Interviewer: The target is the tail assembly chaperone of Methylobacterium indicum: MLDLSTFDLEADAVRGATVRLLNPRNGRALAADDGSPVEIQVQGSDAPAYRAAQREVRQKIDARHVGESVPLTPEELSEHTASVLAAVTTGWRNIVVDGQPWEFNREAAAALYRRFAWIAVQVDATVTDRNRFGPDALAA

The starting nanobody, numbered sequentially along its chain, is: DVQLQESGGGLVQAGGSLRLSCAASGSSLDRWLVGWWRQAPGKEREFVARIYFSVLTELADSVKGRFTISIDSAENTLALQMNRLKPEDTAVYYCFALRAGAYWGQGTQVTVSS

Co-folded model of the target and the binder:
Amino acid sequence: MLDLSTFDLEADAVRGATVRLLNPRNGRALAADDGSPVEIQVQGSDAPAYRAAQREVRQKIDARHVGESVPLTPEELSEHTASVLAAVTTGWRNIVVDGQPWEFNREAAAALYRRFAWIAVQVDATVTDRNRFGPDALAA
Amino acid sequence: DVQLQESGGGLVQAGGSLRLSCAASGSSLDRWLVGWWRQAPGKEREFVARIYFSVLTELADSVKGRFTISIDSAENTLALQMNRLKPEDTAVYYCFALRAGAYWGQGTQVTVSS
Repeated sequence: MLDLSTFDLEADAVRGATVRLLNPRNGRALAADDGSPVEIQVQGSDAPAYRAAQREVRQKIDARHVGESVPLTPEELSEHTASVLAAVTTGWRNIVVDGQPWEFNREAAAALYRRFAWIAVQVDATVTDRNRFGPDALAA
Repeated sequence: DVQLQESGGGLVQAGGSLRLSCAASGSSLDRWLVGWWRQAPGKEREFVARIYFSVLTELADSVKGRFTISIDSAENTLALQMNRLKPEDTAVYYCFALRAGAYWGQGTQVTVSS
């Protein structure tokens, strides 16, 4: 029996998915010294947190670009992308920067994405791919 | 899946210019890491230039000031403008794209003669 209530895309997005980070030089999966994966946990773009973050960014852009559509500067794009992705990041594993393990929190996630655009690209790919969420989600 | 096709390679004299193109099909590159790597005979593949989210660029030190990378969103193509070419730039140039997965083109030969 097809039950339309089983299509709760928002709940699926909130439940989350894992991004297994790929090496930006060759595309192979990254691993820590002990072989364990380098991973980031995220919610999908149908999640309330994503929509709220996008709305906040849009308001900031509109306030600075009165009267016409103006392309984002590289700095603005980097800052806004990092902010939105951080809002939907829920945890991570094996994130080491400058020899130090970083504990997860939203501010650290934003800093990670501003500094490492290659990470932001991969996180964005999962966040915006509905096929990565829900009971029939495709493995990355 | 994404398919990448390079073009624009060839033979050019030192000091000359070439423009490489990489046409992408299957997905828009606007939110991708895309770039160029090169491999000279007997050497490992090395980074040349890359661009993220259509605007954030990085270039290898050896090509800064001479090469420029860009994306034409309307044609979904990645470009590498190469100026003041040197014999040391001789290599097979590969288009590379990364987002959820990684994709390589087949390569285009650039030969710089003195």

How does it sit?

Designer: Its CDR1 and CDR2, with R99 of CDR3, cover a helical surface around the target's V121 and D124. Its F96, L98, A102 and framework W37 meet the target loop from L22 to G27. All structures and binding effects here are computed estimates, untested by experiment.

Interviewer: Would a variant with F to M at position 96 outcompete this design?

Designer: No, it is predicted to lose. F96 rests against the target's N26, whereas methionine only grazes P24. A flat ring probably suits this loop better than a flexible chain.

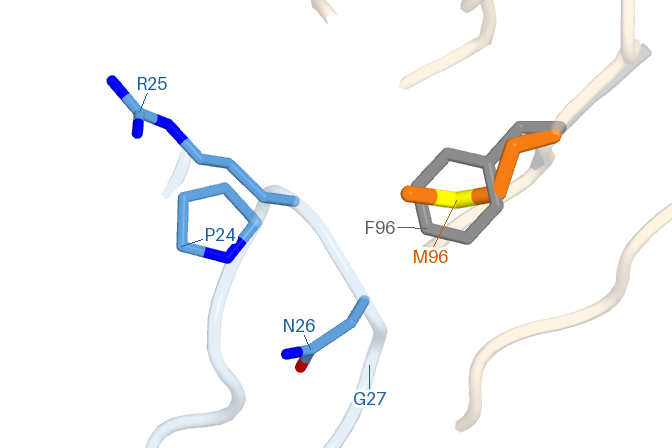
F to M at position 96 beside target residues P24 to G27, with the old side chain gray, the new one orange and the target blue. The close-ups each come from a single predicted structure, whose polar contacts are dashed; the text follows the consensus of the predictions, so the two can differ.

Interviewer: What does A to Y at position 102, in CDR3, do to affinity?

Designer: The predicted effect is negative. Alanine touches the target's G27, while tyrosine spans P24 to G27 and hydrogen-bonds to the backbone. But binder F53 loses target A120 and D124, and binder V55 loses L77, suggesting that the bulk shifts the nanobody.

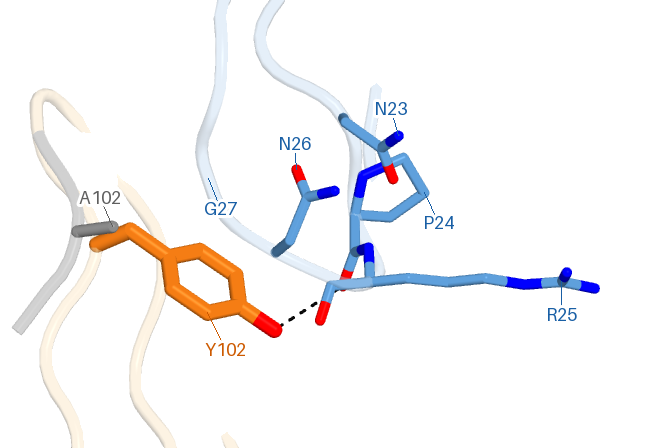
A to Y at position 102, with target residues N23 to G27.

Interviewer: Is binding preserved, improved or reduced by Y to F at position 52, in CDR2, plus F to M at position 96?

Designer: Greatly reduced, by prediction. Y52 lay against the target's A117, W118 and V121, but this variant cannot be placed reliably. The methionine was already unfavorable, and the cost of removing the hydroxyl is unclear.

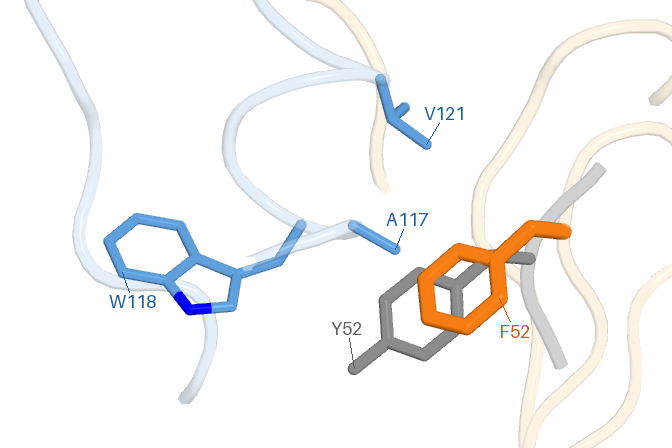
Y to F at position 52, with target A117, W118 and V121.

Interviewer: Does recognition improve with F to R at position 96 and G to N at position 101, both in CDR3?

Designer: No, it is expected to worsen sharply. A charged chain replaces the ring beside target N26, and no dependable pose emerges to separate the substitutions.

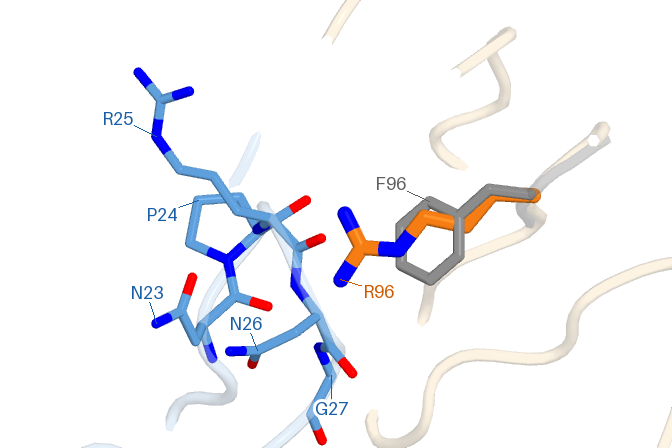
F to R at position 96, laid onto the earlier pose, with target N23 to G27.

Interviewer: Would G to D at position 101 beat the incumbent?

Designer: Plausibly not; they are predicted to be evenly matched. Both residues only skim the target's L22, so the charge probably has little to act on. The starting design stays.

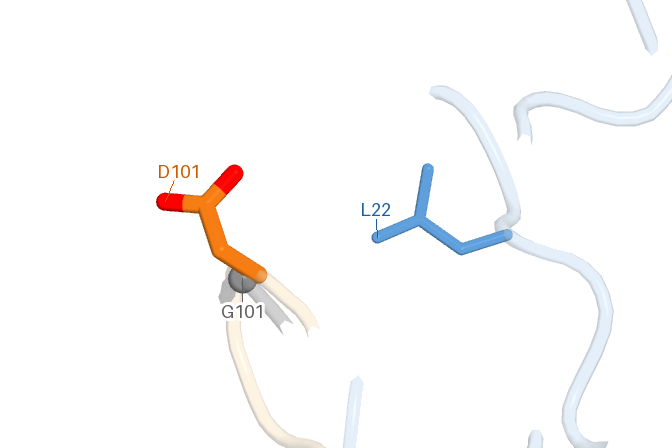
G to D at position 101, with target L22.

Interviewer: How does L to M at position 33, in CDR1, affect affinity?

Designer: Positively, in the prediction, making this the incumbent. Leucine contacts the target's helical W118 and V121, while methionine reaches P24 in the loop. An unbranched, flexible chain may fit more easily between those surfaces.

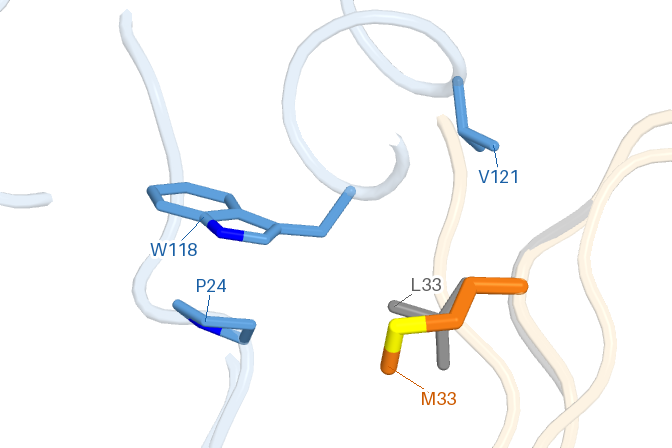
L to M at position 33, with target P24, W118 and V121.

Interviewer: What happens to binding with F to Y at position 96?

Designer: It is predicted to fall. Tyrosine touches target P24 and hydrogen-bonds to its backbone, but leaves N26, while binder A102 loses G27. The new bond apparently does not repay the lost packing.

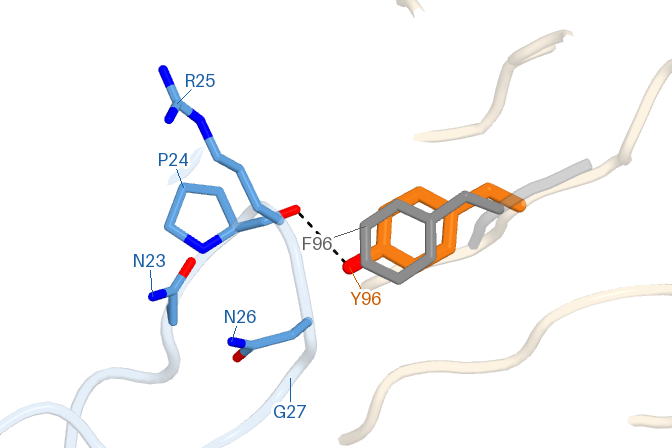
F to Y at position 96, with target N23 to G27.

Interviewer: Do Y to I at position 52 and G to N at position 101 improve recognition?

Designer: Yes, predicted recognition improves, and both are carried forward. Isoleucine keeps target A117 but gives up W118 and V121, while asparagine hardly reaches L22. A compact hydrophobe may sit more comfortably at 52, but the contacts don't explain the gain, and the credit belongs to the pair.

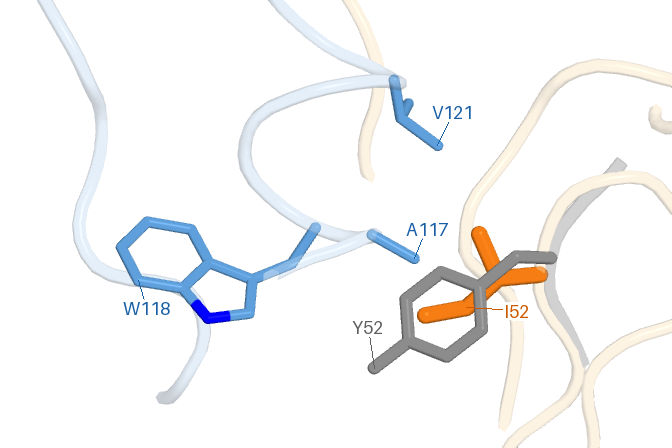
Y to I at position 52, with target A117, W118 and V121.

Interviewer: Would R to F at position 31 with F to I at position 53 outcompete that incumbent?

Designer: No, it is expected to lose badly. R31, in CDR1, forms a salt bridge with target D124, and F53, in CDR2, covers T81, A120, V121 and D124. With both charge and ring replaced, the binding pose becomes uncertain.

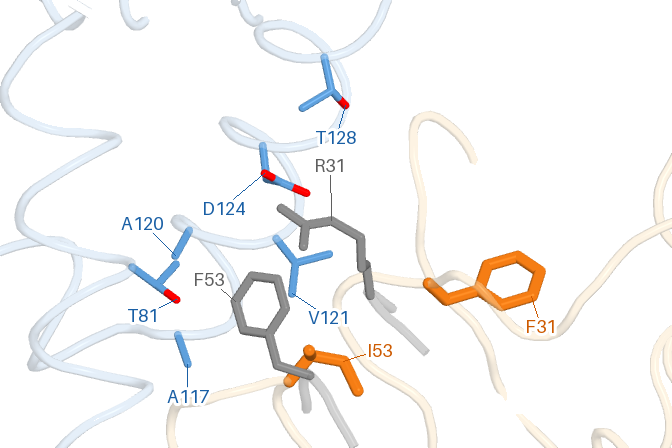
F to I at position 53 and R to F at position 31, laid onto the earlier pose, with target T81, V121 and D124.

Interviewer: Is the effect of N to S at position 101 positive, negative or null?

Designer: Essentially null, as modeled. Serine brushes target L22 just as asparagine does, which suggests a tolerant position. N101 stays.

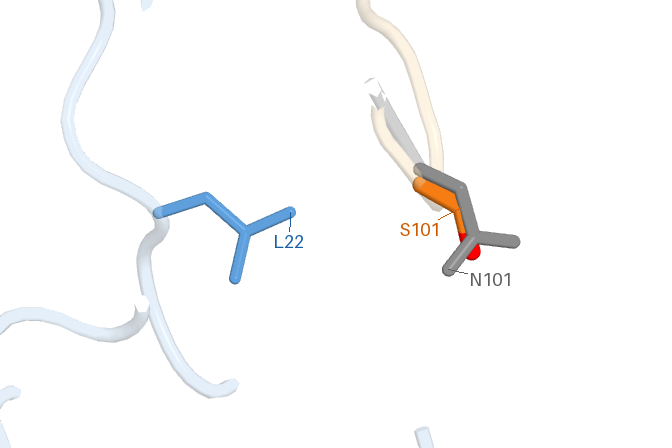
N to S at position 101, with target L22.

Interviewer: How does binding fare after F to A at position 53?

Designer: Predicted binding is reduced. The ring's broad contact shrinks to a faint touch on target V121, and binder R99 loses its packing against D124. A methyl group probably cannot fill the space.

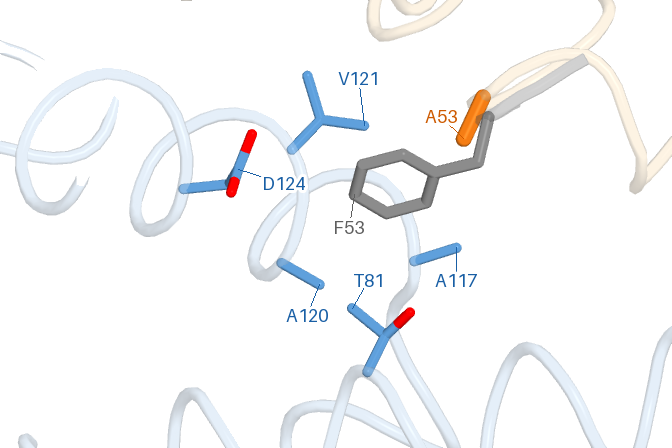
F to A at position 53, with target T81, A120, V121 and D124.

Interviewer: Does F to L at position 53 improve recognition?

Designer: No, it worsens greatly in the prediction. Leucine retains target V121 but loses T81, A120 and D124, so hydrophobicity alone seems insufficient. The contacts don't explain why it fares worse than alanine.

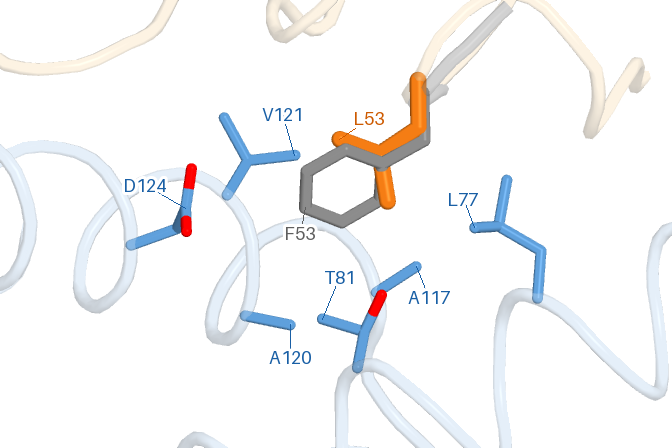
F to L at position 53, with target T81, A120, V121 and D124.

Interviewer: Would R to K at position 31 plus W to Y at position 32, in CDR1, beat the incumbent?

Designer: No, it is predicted to trail far behind. Lysine keeps the charge but loses the salt bridge to target D124, and either ring at 32 only grazes V121. Binder F53 and R99 also lose packing against D124. Arginine's reach may matter, though neither substitution is isolated.

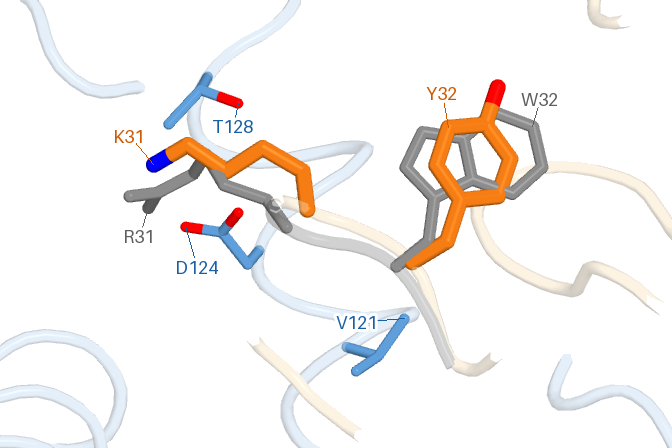
R to K at position 31 and W to Y at position 32, with target V121, D124 and T128.

Interviewer: What is the effect of W to I at position 32 with L to N at position 56, in CDR2?

Designer: Strongly negative for predicted affinity. Leucine lies against target P74 and S78, whereas polar asparagine merely skims A117. Position 32 stays marginal, yet binder M33, F96 and R99 all lose contacts. Either substitution could be unsettling the interface.

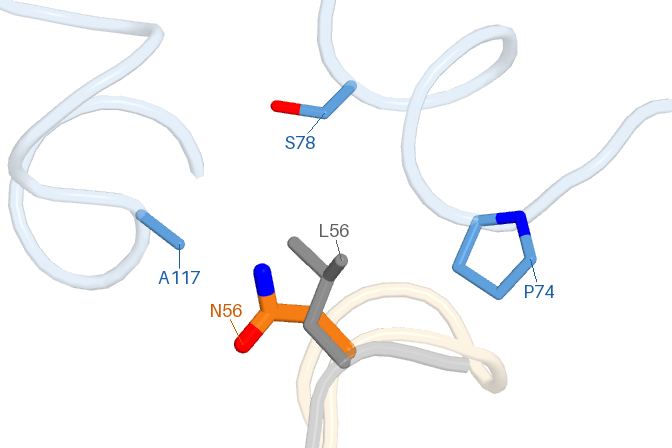
L to N at position 56, with target P74, S78 and A117.

Interviewer: Is binding preserved, improved or reduced by I to V at position 52?

Designer: Reduced, according to the prediction. Both touch target A117, and binder L98 even gains Q122, so the contacts offer no explanation. Valine may be a little too small.

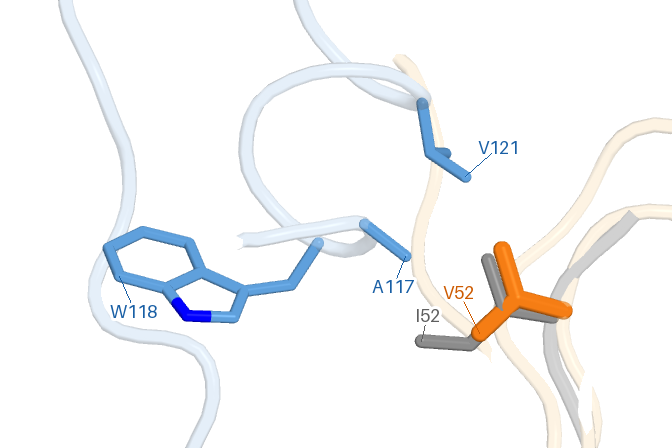
I to V at position 52, with target A117, W118 and V121.

Interviewer: Does F to W at position 96 give better recognition?

Designer: No, it is expected to be far worse. Tryptophan trades target N26 for P24, while binder L98 loses L22 and binder A102 loses G27. The larger ring probably pushes CDR3 off the loop.

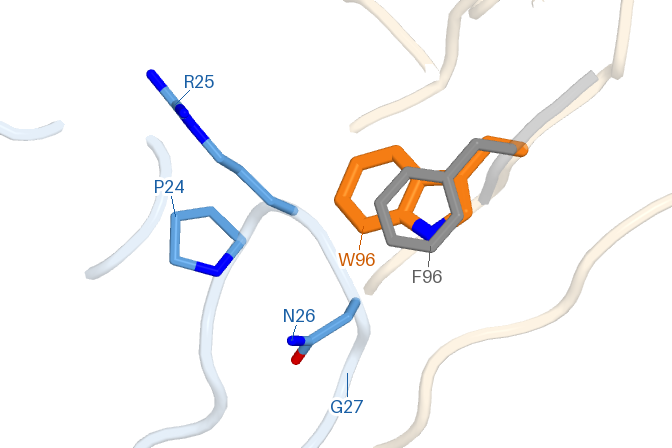
F to W at position 96, with target P24 to G27.

Interviewer: Would I to D at position 52 with R to W at position 99 outcompete the incumbent?

Designer: No, a heavy loss is predicted, with no trustworthy pose. R99 had a salt bridge to target D124 and a hydrogen bond to T128. Tryptophan cannot form that bridge, and aspartate brings charge to the nonpolar contact with A117. Either could be responsible.

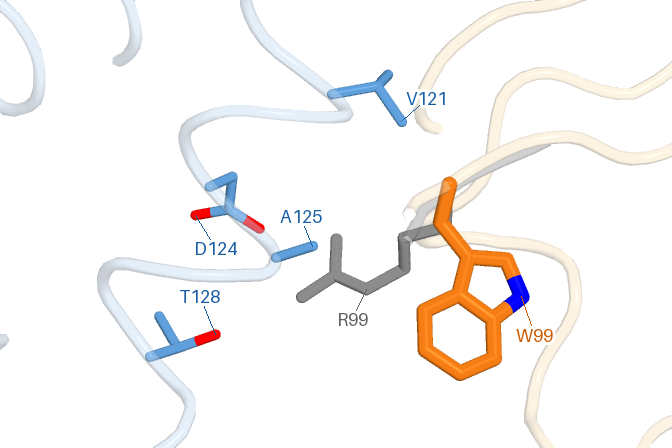
R to W at position 99, laid onto the earlier pose, with target V121, D124, A125 and T128.

Interviewer: What does M to W at position 33 do to affinity?

Designer: The computed effect is strongly negative. Tryptophan leaves target P24 for A117, W118 and V121, while binder V55 loses P74 and binder F96 loses N26. Its bulk likely disturbs both sides of the interface.

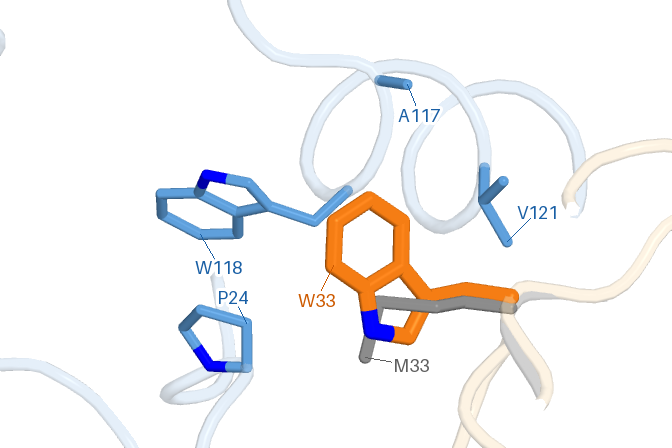
M to W at position 33, with target P24, A117, W118 and V121.

Interviewer: Which design comes out best overall?

Designer: The one carrying M33, I52 and N101, predicted to bind far better than the start, with a confidently modeled interface: DVQLQESGGGLVQAGGSLRLSCAASGSSLDRWMVGWWRQAPGKEREFVARIIFSVLTELADSVKGRFTISIDSAENTLALQMNRLKPEDTAVYYCFALRANAYWGQGTQVTVSS

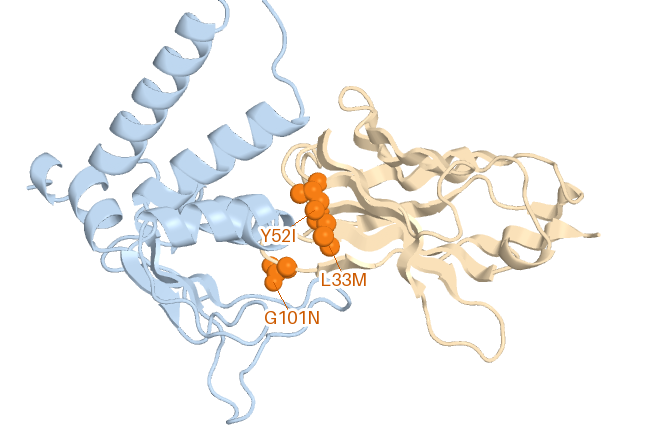
The final complex, with the target pale blue, the binder pale orange and the changed side chains as orange spheres.

Interviewer: So what does this target want from a binder?

Designer: On its helices, the predictions favor binder arginines at 31 and 99 pairing with D124, though neither was changed alone, and phenylalanine at 53 covering T81, A120 and V121. They favor binder isoleucine at 52 against A117, with nonpolar V55 and L56 retained near P74. On the target's loop, they favor binder methionine at 33 against P24, phenylalanine at 96 against N26 and a small residue at 102. Binder position 101 tolerates several small or polar residues.

The predictions argue against shrinking the side chain at 52, replacing the phenylalanine at 53 or 96, and adding bulk at 33 or 102, even when it brings new contacts.